# A nanobody against a CENP-V/GFA domain-containing protein

The target was a CENP-V/GFA domain-containing protein from Dikarya.

Target sequence: MAQGGCMCGNVRYTIEGDPVMQALCHCVDCRKITGSTYSTNSIYPESGFKVTQGTTKTHSKTADGGNTITSHFCPDCGSTMWREGPSFPGLKIVKTGTLDDVNALANAKPGAELYAPTRVSWVAAVEGAEQKQGMS

Starting nanobody, numbered sequentially along the chain: QVQLVESGGGLVQAGGSLRLSCAASGFTSRVKYVAWYRQAPGKEREWVAAIVSGDSYTKYADSVKGRFTISRDNAKNTVYLQMNSLKPEDTAVYYCYVLERGIYWGQGTQVTVSA

The predicted pose of the binder on its target:
């Protein structure tokens, strides 16, 4: 069982089970969400994901064609902890860095890099990871 | 190379049944998340059902609950969609969807339900 939450501790969650996928995402939205070069993601089945404390605030963005993705963040400190949407039904796209385990990131080597053509040129590709044009 | 091959589509009268299959090959590991989507003419592709191999978790869209069942045969790396009590509004191209190191789609199989 994994545990995580926001920077200030007001929102907490738990996760049972393993992720179905681990990936970096180089898209512009992920840069804005993280204030960084990419997001680091562990994608879990929703069946094992539970909010145990607090309530998130959400922001939804709708692309052309009607697909919506919703970010869940702490209303107090702003930490984005997971995203969800119809492109990933039954799943939570957890930001790996919000997990409590100090080894979570080290143990989450991504198998794929999404939107790889957008990768910032001074960031090296992860060895062995599939390099995707977009989501696939 | 990764391949998803759907089969089992066809023409059926309302109230009838069909069983769709999605055979997955070329993946480096056992596929953990499989879903079915469908797209009716003039509409956006919509999710129908999903199965997670690790915990036998299944989930269904409200429009198909109680009529459709997703299941898998791990020995054959194949996922099934049993569709019962079919209605004309179930008419669509049905797509297999796999999440493993990326998103993969099959080419689709046509299901047509006549009144």
């Amino acid at each position: 069982m994994a545990q995580g939450g926001c920077m200030c501790g007001n929102v907490r969650y738990t996760i049972e089970g393993d992720p179905v996928m681990q990936a970096l995402c180089h898209c512009v939205d992920c840069r804005k969400i993280t204030g960084s070069t990419y997001s680091t993601n562990s994608i879990y089945p929703e069946s094992g994901f539970k909010v145990t404390q607090g309530t998130t605030k959400t922001h939804s963005k709708t692309a052309d064609g009607g697909n919506t993705i919703t970010s869940h963040f702490c209303p107090d400190c702003g930490s984005t902890m997971w995203r969800e949407g119809p492109s990933f039904p039954g799943l939570k796209i957890v930001k790996t860095g919000t997990l409590d385990d100090v080894n979570a990131l080290a143990n989450a080597k991504p198998g794929a890099e999404l939107y790889a053509p957008t990768r910032v040129s001074w960031v090296a590709a992860v060895e062995g990871a599939e390099q995707k044009q977009g989501m696939s | 190379q990764v391949q998803l091959v759907e089969s089992g589509g066809g023409l059926v009268q309302a109230g009838g049944s069909l069983r769709l299959s999605c055979a997955a090959s070329g993946f480096t590991s056992r596929v953990k998340y499989v879903a079915w989507y469908r797209q009716a003419p003039g509409k956006e592709r919509e999710w129908v059902a999903a199965i997670v191999s690790g915990d036998s978790y299944t989930k269904y869209a409200d429009s198909v609950k109680g009529r459709f069942t997703i299941s898998r045969d791990n020995a054959k790396n194949t996922v099934y969609l049993q569709m019962n009590s079919l209605k004309p509004e179930d008419t669509a191209v049905y797509y297999c969807y796999v999440l493993e190191r990326g998103i993969y789609w099959g080419q689709g199989t046509q299901v047509t339900v006549s009144a």

Every structure and binding effect described here was computed, and none was measured.

## CDR2 and the target's helix

We began with threonine in place of the binder's Tyr57, and predicted affinity fell sharply. The tyrosine had hydrogen-bonded to the target's Glu46 and rested against both Glu46 and Ser47. Threonine kept no steady contact, presumably because its hydroxyl sits too near the backbone to reach. The starting design remained our parent sequence, the best so far.

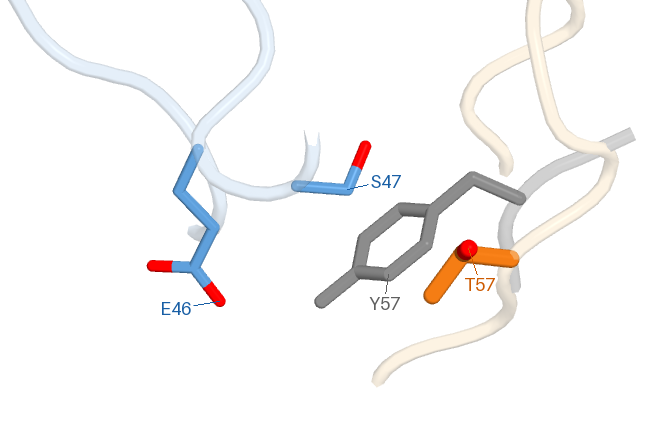
Threonine in place of Tyr57 beside Glu46 and Ser47, with the old side chain gray, the new one orange and target residues blue. These views use one predicted model apiece and draw its polar contacts as dashes; a bond that most other predictions lack is treated as absent in the text.

In round two, phenylalanine in place of Asp55 was predicted to hurt binding. The aspartate had accepted a hydrogen bond from the target's Ser47. A phenyl ring cannot take over that job, and it found no lasting contact of its own, so we kept aspartate.

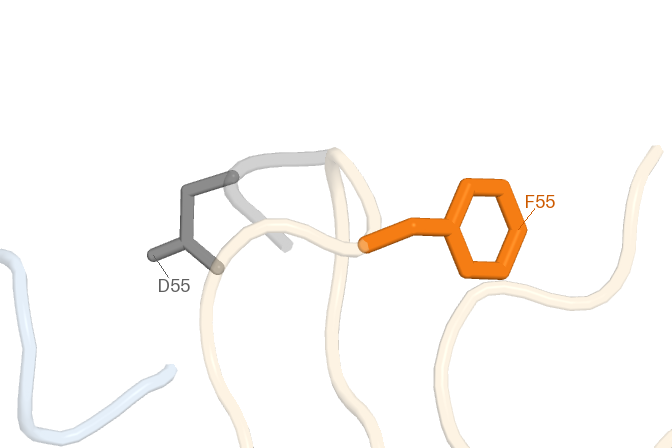
Phenylalanine in place of Asp55, with the old binder laid onto the new pose and no target residue near enough to draw.

## CDR3, CDR1 and the surface around Met21

Round three put alanine in place of Gly102 in CDR3, and the predicted effect on affinity was beneficial. Glycine had only grazed the target's Met21, whereas alanine's methyl group settled against the target's Glu130. That contact, and perhaps a less floppy loop, could explain the gain. Ala102 entered the parent sequence.

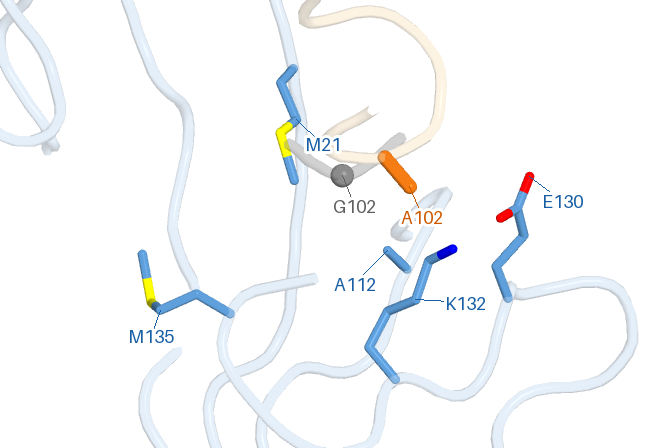
Alanine in place of Gly102, with the target's Met21, Glu130 and Lys132.

Next, the binder received phenylalanine in place of Lys32 and methionine in place of Ile103. What followed was weaker modelled binding. Lysine had leaned on the target's Val20, which the ring hardly reached. Methionine kept isoleucine's contacts with the target's Met21, Met135 and Ser136, but traded Phe88 for Leu114. The binder's Tyr37 also lost its hydrogen bonds to the target backbone. Either replacement could have been responsible, and neither was kept.

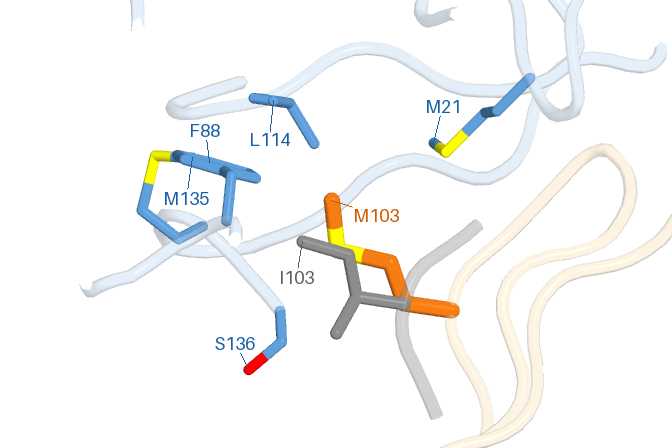
Methionine in place of Ile103, among the target's Met21, Phe88, Leu114, Met135 and Ser136.

With leucine in place of Tyr33 and histidine in place of Arg101, predicted affinity dropped in round five. Leucine touched the target's Pro89 and Leu91, but lacked tyrosine's contact with Val20 and its hydrogen bond to the Pro89 backbone. Arginine had reached the target's Gly111 and the backbone of Gly128; the shorter histidine bonded to Glu130 instead, and the binder's Ala102 lost its contact there. The new bond apparently did not cover the losses, and the parent sequence stood.

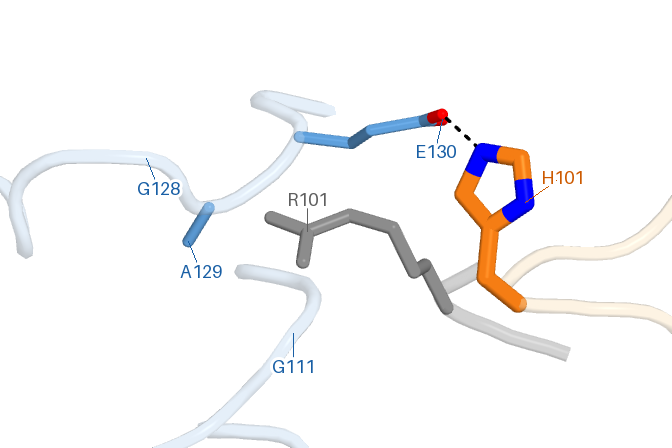
Histidine in place of Arg101, with the target's Gly111, Gly128 and Glu130.

Round six, glutamine in place of Glu100 together with glycine in place of Arg101, was expected to weaken binding. Position 100 only brushed the target before and after. Glycine gave up arginine's hold on the target's Gly111 and Gly128, and formed a backbone-to-backbone hydrogen bond with Val20. The binder's Tyr33 meanwhile slipped off Val20, hinting at a rearrangement. We kept neither replacement.

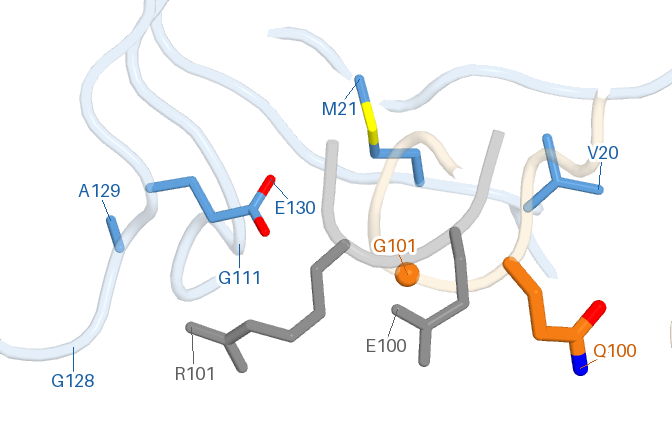
Glycine in place of Arg101 and glutamine in place of Glu100, near the target's Val20, Met21, Gly111 and Gly128.

## The target's loop at Phe88 and Pro89

Round seven tried tryptophan in place of Tyr97, and the computed effect was detrimental. Tyrosine had hydrogen-bonded to the backbone of the target's Ser87; tryptophan lay against Pro89 instead. Although other packing appeared nearby, the binder's Tyr33 lost its bond to the Pro89 backbone and Leu99 left the target's Phe88. The larger ring probably disturbed the fit against this loop, and Tyr97 stayed.

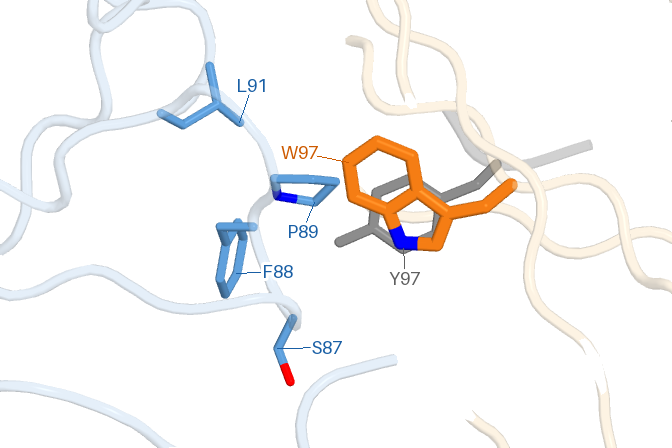
Tryptophan in place of Tyr97, beside the target's Ser87, Phe88, Pro89 and Leu91.

We then had phenylalanine in place of Leu99 and lysine in place of Arg101, and what followed was a severe impairment of predicted binding. Phenylalanine added the target's Ile43 and Leu91 to leucine's partners, Met21 and Phe88. Lysine moved from the target's Gly111 and Gly128 to Glu130, and the binder's Tyr37 lost its bond to the Ser87 backbone. So a residue can touch more of the target while the design fares worse. Crowding was one possibility, the loss of arginine another, and both replacements were dropped.

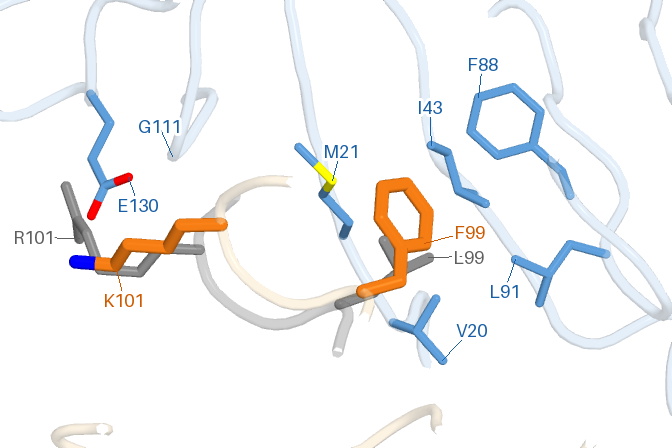
Phenylalanine in place of Leu99 and lysine in place of Arg101, with the target's Met21, Ile43, Phe88, Leu91 and Glu130.

## Between the helix and the Val20 strand

With threonine in place of Tyr57 again, now alongside Ala102, modelled affinity fell steeply in round nine. The contacts with the target's Glu46 and Ser47 vanished as before. The binder's Lys59 picked up the target's Gly90, evidently a poor exchange, and the parent sequence was unchanged.

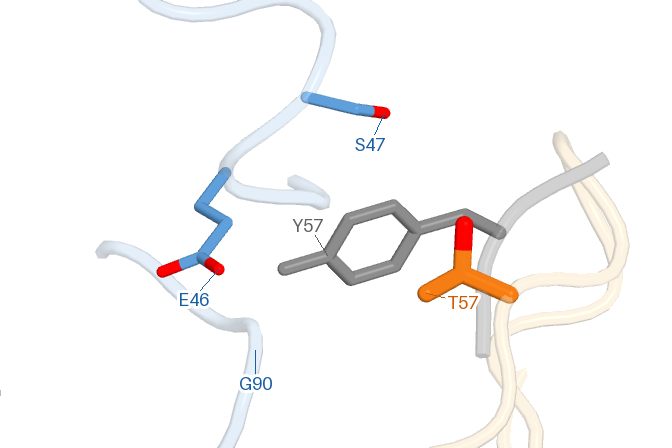
Threonine in place of Tyr57, with the target's Glu46, Ser47 and Gly90.

In round ten, isoleucine in place of Leu99 was predicted to help binding. Leucine had sat against the target's Met21 and Phe88; isoleucine sat against Val20 and Met21, while the binder's Ile103 let go of Met135. The two side chains are the same size, but isoleucine branches nearer the backbone, a shape that may suit this hydrophobic strand better. Ile99 was carried forward.

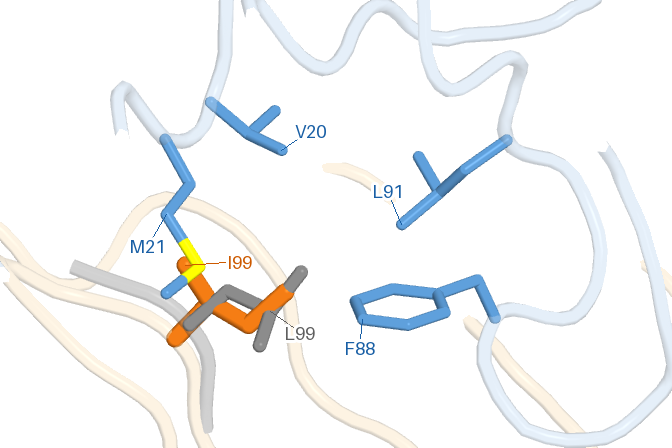
Isoleucine in place of Leu99, with the target's Val20, Met21, Phe88 and Leu91.

Round eleven brought asparagine in place of Tyr57, with an unfavorable effect on predicted affinity. Asparagine hydrogen-bonded to the target's Ser47 but lost Glu46, and the binder's Tyr33 and Tyr37 came away from the target's Pro89. Taken with the threonine results, this suggested that a short polar group could not replace a ring that both packs and bonds. We retained tyrosine.

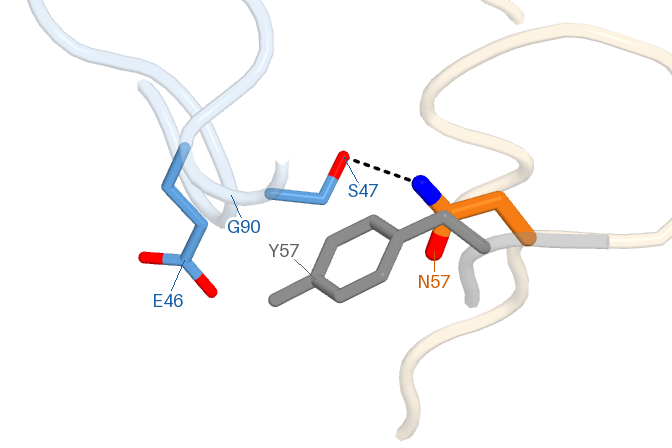
Asparagine in place of Tyr57, near the target's Glu46, Ser47 and Gly90.

## Around Pro89 and Glu130

In round twelve the binder took histidine in place of Tyr33 and serine in place of Tyr104. The result was a large loss in computed affinity. Histidine held on to the target's Val20 but lost Pro89 and Leu91. Serine, presumably too short, kept neither the hydrogen bond nor the packing that Tyr104 had with the target's Glu130. With both sites weakened at once, we could not divide the blame, and both tyrosines stayed.

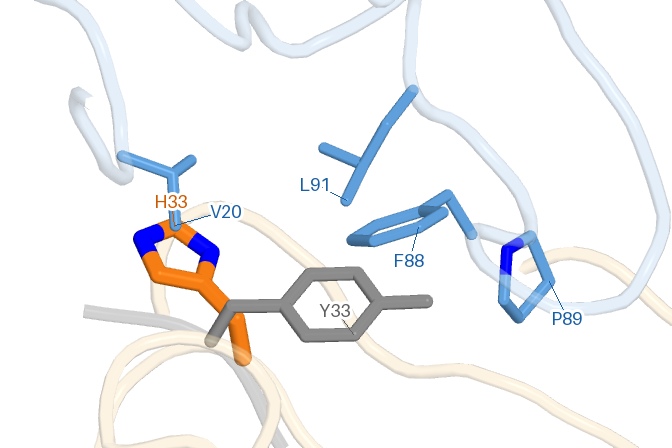
Histidine in place of Tyr33, with the target's Val20, Pro89 and Leu91.

With proline in place of Ala102, predicted affinity plunged in round thirteen. Both residues touched the target's Glu130, so the local contact did not explain it. Farther off, the binder's Tyr37, Trp47 and Lys59 lost packing against the target's Pro89, Pro86 and Glu46, respectively. Proline restricts the backbone and removes an amide hydrogen, which may have reshaped CDR3 and shifted the binder. Alanine remained.

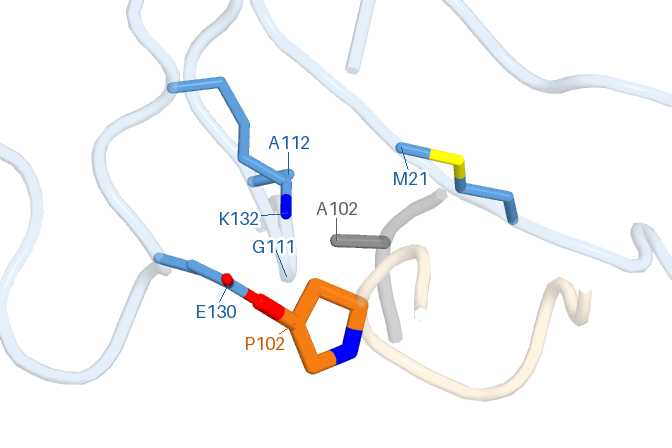
Proline in place of Ala102, near the target's Met21, Glu130 and Lys132.

## Leu91 and the edge at Asp18

Round fourteen paired phenylalanine in place of Tyr33 with glutamate in place of Gly54, and the pair was predicted to strengthen binding. Phenylalanine kept the packing on the target's Val20, Pro89 and Leu91 without tyrosine's backbone hydrogen bond. Glycine had made no steady contact, and glutamate brought a negative charge near the target's equally negative Asp18. These contacts offered no clear reason for the gain. Both replacements joined the parent sequence.

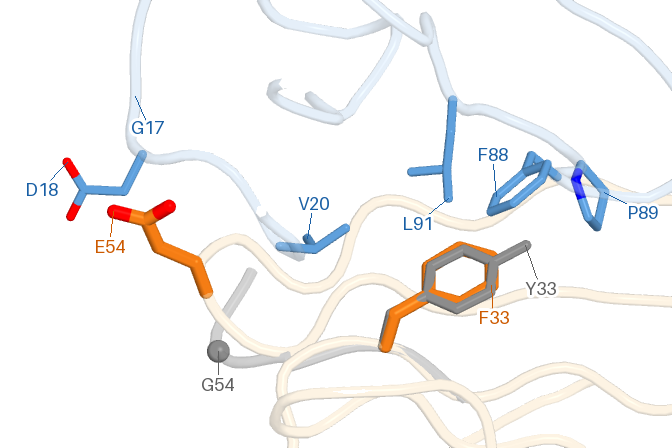
Phenylalanine in place of Tyr33 and glutamate in place of Gly54, with the target's Asp18, Val20, Pro89 and Leu91.

Round fifteen put arginine in place of Glu54, and essentially no effect on affinity was expected. Arginine turned the like-charge encounter into a salt bridge with the target's Asp18. Charge seemed to matter little here, perhaps because water screened it, and glutamate was retained.

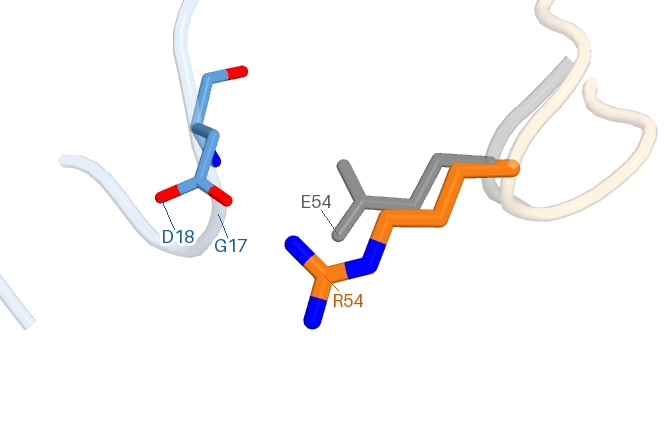
Arginine in place of Glu54, beside the target's Gly17 and Asp18.

## What the target wants from a binder

The best design came from round fourteen and carried Phe33, Glu54, Ile99 and Ala102. Its interface was modelled with confidence, and its predicted binding was far better than at the start.

Final sequence: QVQLVESGGGLVQAGGSLRLSCAASGFTSRVKFVAWYRQAPGKEREWVAAIVSEDSYTKYADSVKGRFTISRDNAKNTVYLQMNSLKPEDTAVYYCYVIERAIYWGQGTQVTVSA

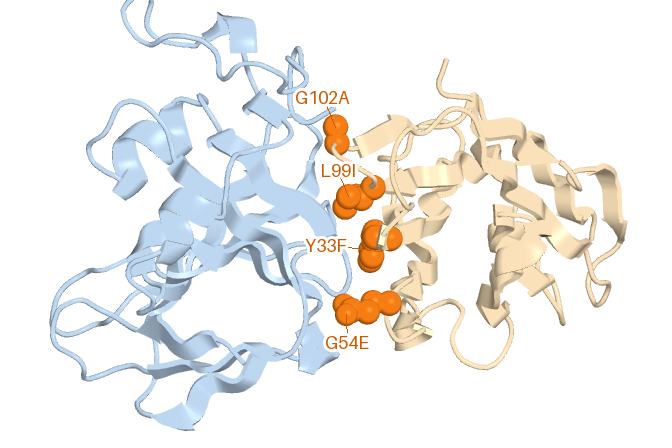
The whole final complex, with the target pale blue, the binder pale orange and side chains that differ from the start as orange spheres.

The predictions favored a closely fitted hydrophobic center: phenylalanine at binder position 33 over the target's Val20, Pro89 and Leu91, and isoleucine at 99 against Val20 and Met21. Around it they favored well-placed polar groups, with the binder's Tyr57 and Asp55 on the helix at Glu46 and Ser47, Tyr97 bonding to the Ser87 backbone, and a small alanine at 102 beside Glu130.

The binder's Tyr37 and Trp47 on the target's Pro86 to Pro89 loop, and Lys59's salt bridge to Glu46, supported the modelled interface but were never varied. Binder residues Lys32, Arg101, Ile103 and Tyr104 were replaced only in pairs, always unfavorably, so the case for keeping each was less direct. Position 54 accepted either charge.

The predictions argued against short polar side chains at 57, phenylalanine at 55, tryptophan at 97 and proline at 102. On this target, a new contact was a poor guide to predicted gain when established contacts were lost along the way.